The target was a DUF4873 domain-containing protein from Mycobacteriaceae, possibly just one domain of it.

Target sequence: MTVDETGVFDGAAELDVAGVRCPVRVRLAGHLNPIDGRYHWQGLAYGTPDELQVGKTAQLWIGNRSAAVRLVEMIPSGQLMLSGVGTPPYDLSYGEASSTEPRDPGHGQR

Starting minibinder sequence: GRVKRVSYSSKNGLELVFEPEKPGLAIIIYGYRDGDIIYFFVNVFRYDKNDKYDVRRVARRLQREFNALSDYKDIDELIKKVEEIIKRVLQ

Structure prediction before any mutation:
């Protein structure tokens, strides 16, 4: 799955939690944090086991790329919220700039 | 919709997760506080893989509304304002 016109990566992934790899599907997007100057990315994982421990760190694999990710919260509808900082394991060049960045006349992020 | 999760730290600011009553969307909001200014970033995600809703347009409208927020004195007031904005945009 390639990044779509909204800047969201949607595709197959593996979530490696303490050496156990779980196949998942993810939808991810990010932004440049103006406070720390780093790229922050987040989204949802679909198809995760119910017993995953929120608050733990895991490794998220997309193809042969990986990055550390936090297991932030299990949303009541069954999806797992993920967050990461730094280079994400997906290619930002597949799509347009992040769709979550506003396009205001004369304004960047405020 | 209503706030499903609130997390605050002086390092990372405010993180809110909203699940609106309309099914198929999750709205994840980060608020970064620097003095009296809050920088908001909004991501809108589909729960349903087949949903054709235009999440980019919703995210842009929410971003504009949140950028107009100025000061707040307490987190409960901020959460209430954020919820009111989300309801208005999604109606």

All structures and binding outcomes here came from computation, and none was measured.

With Phe41→Leu/Tyr47→Phe, the binder was predicted to bind more loosely than the starting design. These swaps trimmed a side chain on its fourth strand and removed a hydroxyl from a loop. Neither version could be placed reliably on the target, so no contacts explained the difference.

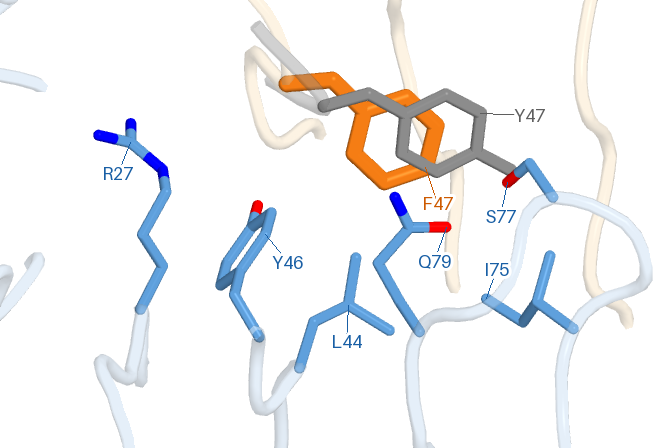
Tyr47→Phe near target Arg27, Tyr46 and Gln79, with the old side chain gray, the new one orange and target residues blue. The close-ups each come from a single predicted structure, whose polar contacts are dashed; the text goes by what most predictions agree on, which may be fewer bonds.

Following Tyr47→Asn/Asn67→Leu, the modelled complex was less stable than with the starting design. The loop became more polar and the first helix more hydrophobic, but the binder's placement remained uncertain.

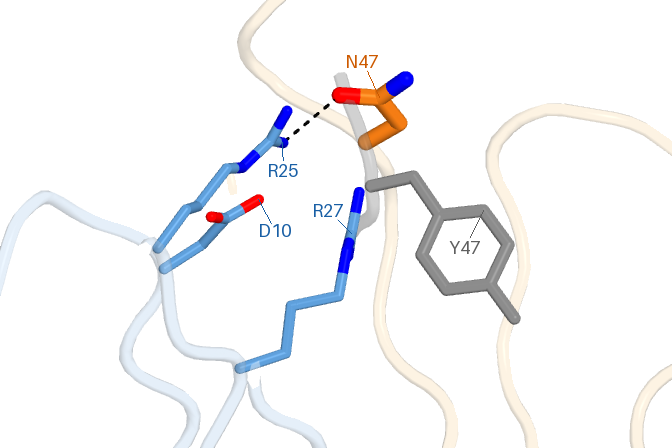
Tyr47→Asn near target Asp10, Arg25 and Arg27, with the old binder laid onto the new pose.

The Arg56→Glu variant was predicted to bind worse than the start. It reversed a charge on the first helix, again without yielding a dependable pose to interpret.

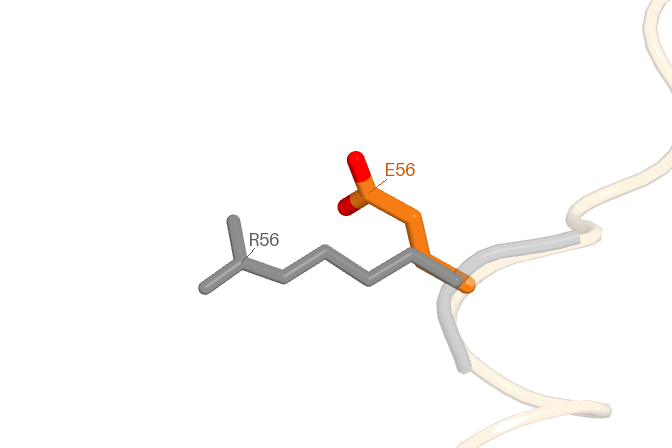
Arg56→Glu with the old binder laid onto the new pose and no target residue close enough to draw.

With Asn43→Asp/Lys81→Arg, predicted binding was looser than at the start. The fourth strand gained a negative charge, while the second helix kept a positive one. The docking was still too uncertain to suggest a cause.

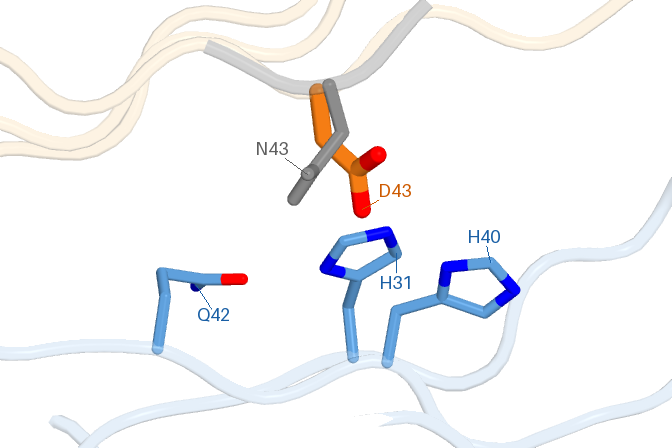
Asn43→Asp near target His31, His40 and Gln42, with the old binder laid onto the new pose.

Following Tyr47→Val/Arg56→Glu, the modelled complex was far more stable, and this became the best design so far. A defined pose emerged, with the binder's Val47 making a backbone hydrogen bond to target Gln79. Its Glu56 rested against target Thr6, although close to the like charges of Asp4 and Glu5. Since Arg56→Glu alone had fared worse, the valine seemed necessary, though it was never tried by itself.

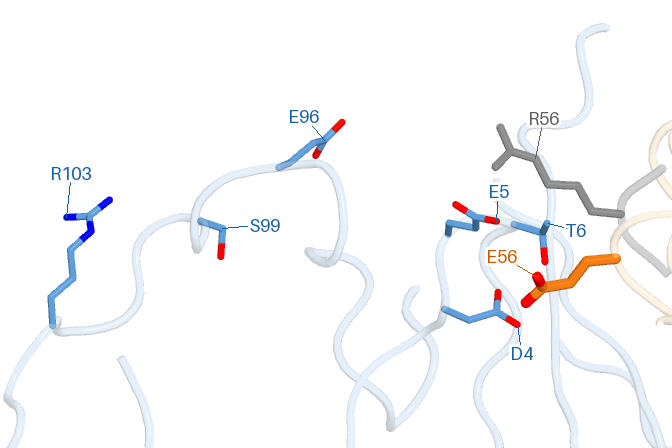
Arg56→Glu near target Asp4, Glu5 and Thr6.

The Ile28→Met/Lys49→Pro variant was predicted to bind about as well as the best design so far and was not kept. On the third strand, Met28 reached target Gly43 and Leu44 as well as Met81, which isoleucine had already touched. In the loop, Pro49 lay against target Arg25 and Tyr46, but the binder's backbone hydrogen bonds from positions 49 and 46 to target Arg27 disappeared. Gains and losses may have cancelled.

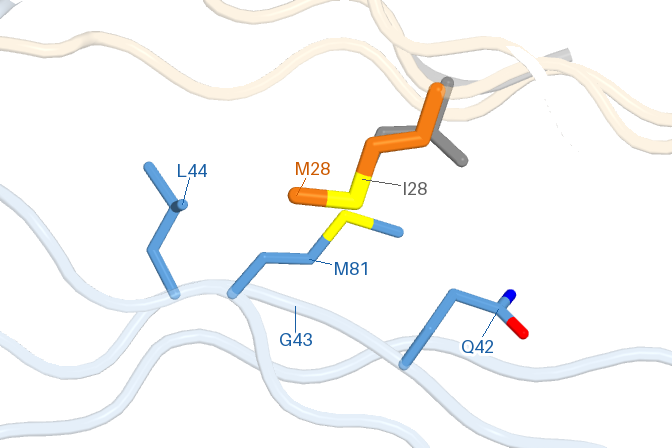
Ile28→Met near target Gly43, Leu44 and Met81.

With Lys11→Ser/Val17→Leu/Arg46→Pro/Glu56→Asn, the binder was predicted to bind more tightly, and all four swaps were carried forward. On the second strand, the longer Leu17 extended valine's contact with target Met81 to Glu73 and Ile75. Neutral Asn56 hydrogen-bonded to target Thr6 without the charge repulsion. Pro46 kept the backbone bond to target Tyr46 but lost the one to Arg27, and position 11 made no lasting contact either way. The binder's Lys4 also gained a salt bridge to target Glu73. No single swap could be credited.

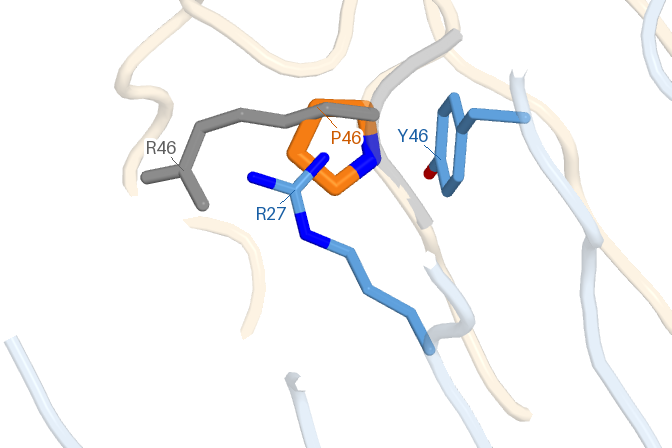
Arg46→Pro near target Arg27 and Tyr46.

Following Glu83→Val, the modelled complex was less stable, and the swap was dropped. Neither residue at this second-helix position steadily touched the target, yet the salt bridge from binder Glu15 to target Arg70 and the hydrogen bond from binder Asn56 to target Thr6 were lost. Valine suits helices poorly, so the effect may have passed through the binder's fold.

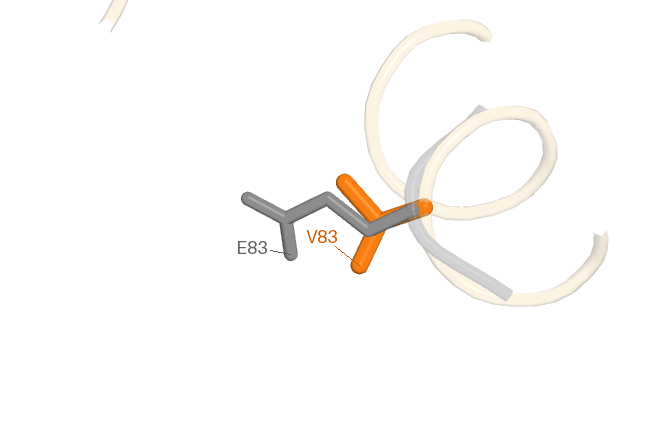
Glu83→Val, with no target residue close enough to draw.

The Tyr32→Phe variant was predicted to bind worse and was set aside. On the third strand, tyrosine had hydrogen-bonded to target His31 and nestled against His31, Asn33, Pro34 and Ile35. With phenylalanine the binder docked differently, bringing the ring against target Arg27, Leu28, Ala29, Gly43 and Leu44. The hydroxyl probably helped fix the original orientation.

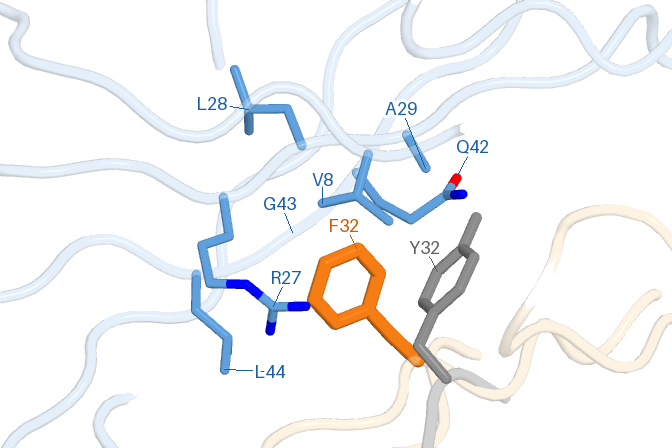
Tyr32→Phe near target Arg27, Ala29 and Leu44, with the old binder laid onto the new pose.

With Glu19→His, predicted binding was tighter, making this the best design so far. In a binder loop, glutamate had touched target Ile75 and hydrogen-bonded to Ser77. Histidine gave up that bond and lay against both Ile75 and Pro76. A ring plausibly suited this nonpolar patch better than a carboxylate, even though binder Leu17 lost its contact with target Ile75.

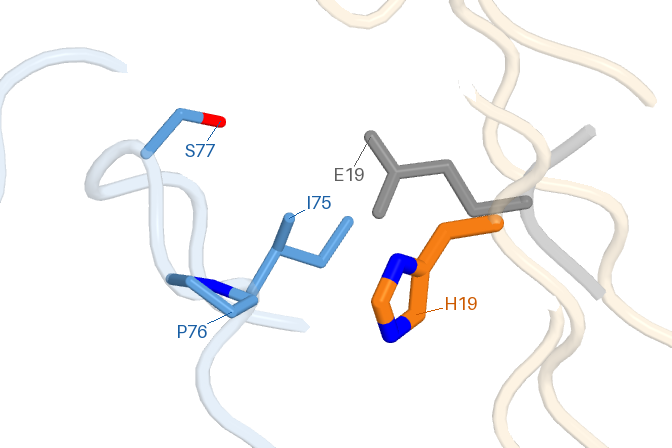
Glu19→His near target Ile75, Pro76 and Ser77.

Following Ile28→Met/Lys49→Pro, now made on the His19 design, the modelled complex was far less stable, and neither swap was kept. Met28 added target Gln42 to isoleucine's contacts with Gly43 and Met81, while Pro49 again lacked the backbone bond to target Arg27. The pose shifted, and binder Glu15 lost target Arg70 and Met81. The pair's earlier tolerance apparently depended on the rest of the binder.

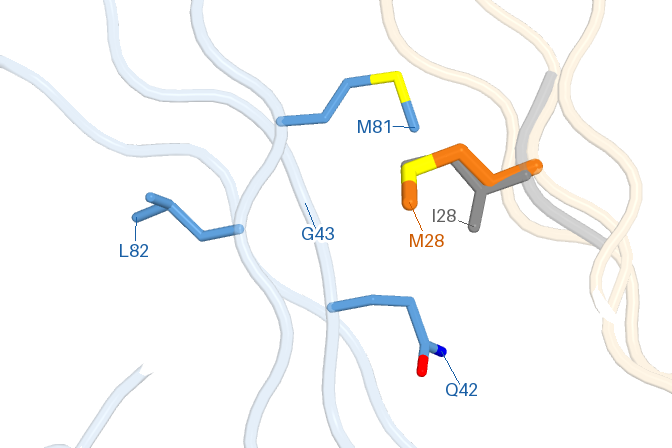
Ile28→Met near target Gln42, Gly43 and Met81.

The Arg33→Lys/Phe45→Leu/Pro46→Asp/Asn56→Asp variant was predicted to bind far worse and was discarded. Leu45 retained target Gly43 and Leu44 but lost the phenyl ring's contact with Arg27. The backbone bond at binder position 46 moved from target Tyr46 to Arg27, and Asp56 only grazed target Thr6. Position 33 brushed target Ile35 as before. Thinner packing may have contributed, but the swaps could not be separated.

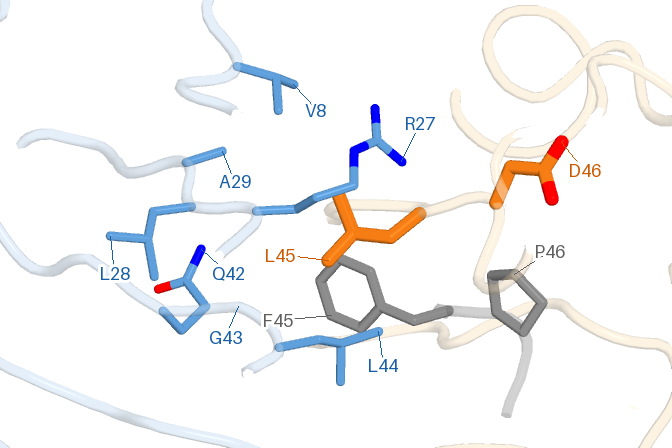
Phe45→Leu/Pro46→Asp near target Arg27, Gly43 and Leu44.

With Glu15→Asp/Tyr30→His/Phe45→Trp/Asn56→Tyr, the binder was predicted to bind far more loosely, so these swaps were dropped. The shorter Asp15 lost glutamate's salt bridge to target Arg70, its packing against Met81 and its hydrogen bond to Ser83. His30 hydrogen-bonded to target Gln42 instead of Ser83. Trp45 spread onto target Val8, Leu28 and Ala29, and Tyr56 stayed against Thr6. The added packing seemingly could not make up for the lost polar anchors.

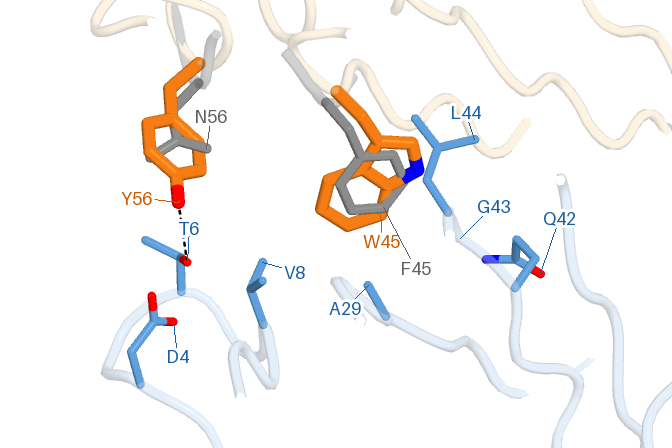
Phe45→Trp/Asn56→Tyr near target Thr6, Val8, Ala29 and Leu44.

Following Val6→Met/Ile28→Gln, the modelled complex was far less stable, and both swaps were left behind. On the first strand, Met6 lost valine's contact with target Glu73. Gln28 left target Gly43 and Met81 for Gln42, and binder Glu15 lost target Arg70 and Met81. A polar amide may have been a poor match for the patch isoleucine had covered, though neither swap was isolated.

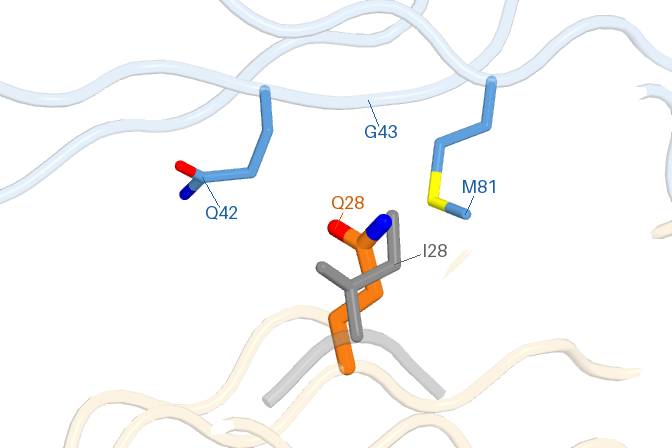
Ile28→Gln near target Gln42, Gly43 and Met81.

The Tyr30→Asn variant was predicted to bind worse and was not retained. Tyrosine had packed against target His31 and Gln42 while hydrogen-bonding to Ser83. Asparagine still touched His31 but bonded to Gln42, as binder Asn43 lost its own bond to that residue. Like histidine, it was probably too short to reach target Ser83.

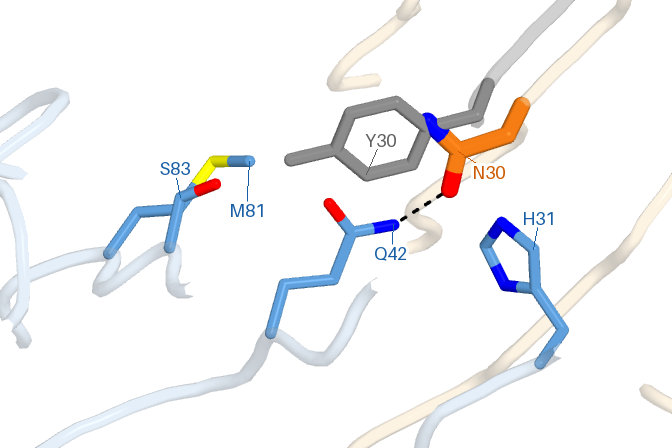
Tyr30→Asn near target His31, Gln42 and Ser83.

With Lys49→Pro alone, predicted binding was far looser, and lysine stayed. Proline kept the contacts with target Arg25 and Tyr46 but lost the backbone bond to Arg27, consistent with its lack of an amide hydrogen. The pose shifted, pulling binder Glu15 and Leu17 off target Met81. This swap could therefore account for the drop seen with Ile28→Met/Lys49→Pro on the same design.

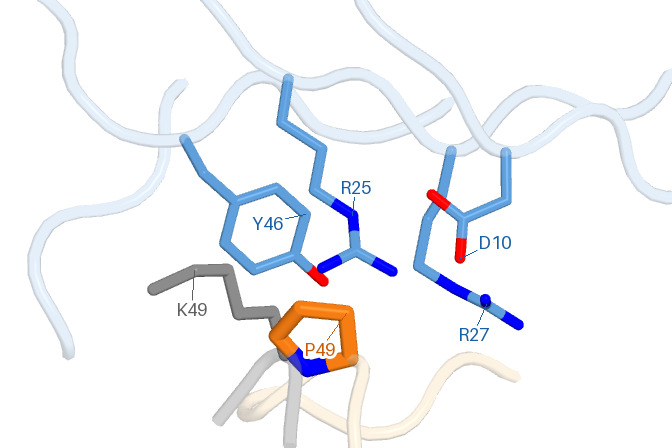
Lys49→Pro near target Arg25, Arg27 and Tyr46.

Following Asn56→Glu, the modelled complex was about equally stable, and asparagine was retained. Both side chains rested against target Thr6. This suggested that removing the charge here had not been the main source of the earlier four-swap gain.

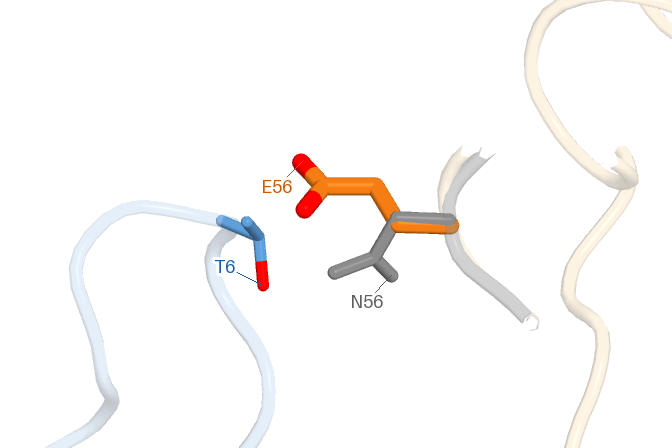
Asn56→Glu near target Thr6.

The Asn43→Asp/Asn56→Glu variant was predicted to bind far worse and was discarded. Asp43 kept the hydrogen bond to target Gln42, while Glu56 bonded to target Thr6 and came near the like charge of Asp4. Because Asn56→Glu alone had changed little, Asp43 was implicated, by itself or in combination. Burying its charge may have been costly, although its contacts showed no defect.

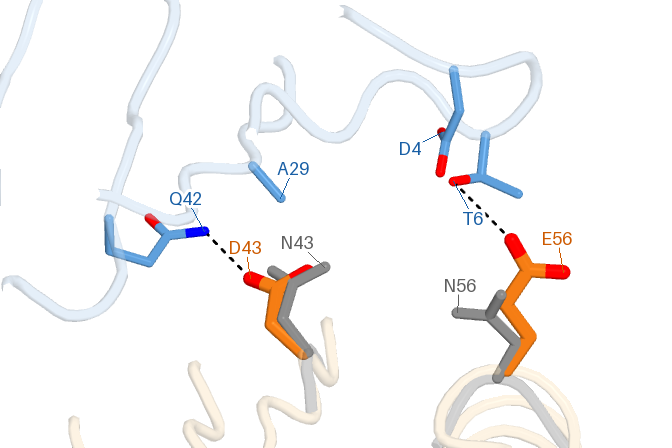
Asn43→Asp/Asn56→Glu near target Asp4, Thr6 and Gln42.

With Tyr39→Phe/Pro46→Ala, the binder was predicted to bind far more loosely, and neither swap was kept. Both fourth-strand positions held their contacts, Phe39 against target Pro34 and Ala46 through its backbone to target Tyr46. The contacts did not explain the drop, which might have reflected the loss of proline's rigidity or tyrosine's hydroxyl.

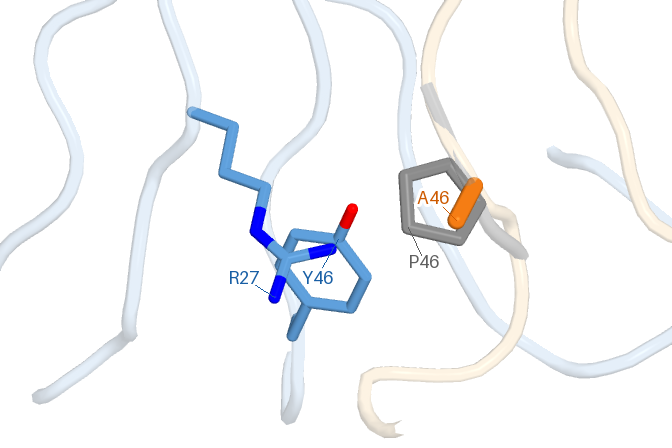
Pro46→Ala near target Arg27 and Tyr46.

The best design overall was the one obtained with Glu19→His. It differed from the start by Lys11→Ser/Val17→Leu/Glu19→His/Arg46→Pro/Tyr47→Val/Arg56→Asn and was predicted to bind far better, with a confidently modelled interface.

Final sequence: GRVKRVSYSSSNGLELLFHPEKPGLAIIIYGYRDGDIIYFFVNVFPVDKNDKYDVNRVARRLQREFNALSDYKDIDELIKKVEEIIKRVLQ

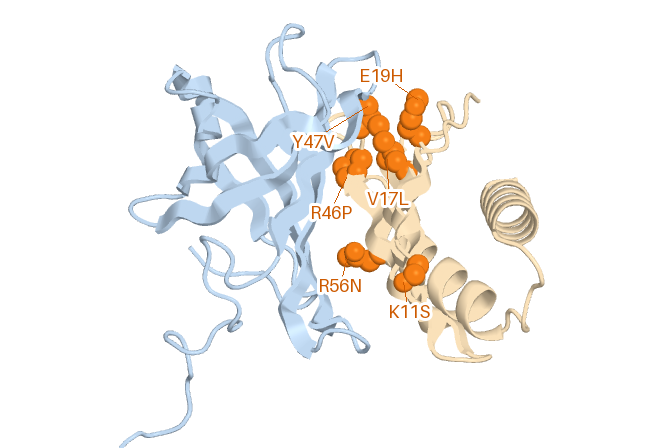
The whole final complex, with the target pale blue, the binder pale orange and side chains that differ from the start as orange spheres.

Overall, the predictions favored a binder that covered the target's strands with nonpolar side chains and anchored them with polar contacts. Binder Leu17 and Ile28 covered target Met81, Phe45 covered Gly43 and Leu44, and the His19 ring met Ile75 and Pro76. The anchors needed reach or a hydroxyl: binder Glu15 for target Arg70 and Ser83, Tyr30 for Ser83, and Tyr32 for His31. Neutral Asn43 was preferred opposite target Gln42. Binder Pro46, Val47 and Lys49 supplied backbone bonds to target Tyr46, Gln79 and Arg27, respectively, while position 56 accepted asparagine or glutamate.

On this interface, the predictions argued against proline at binder position 49, a shorter side chain at 30, phenylalanine at 32 and valine at 83. Aspartate at 15 or 43 and glutamine at 28 were also disfavored, though they were tested only alongside other swaps.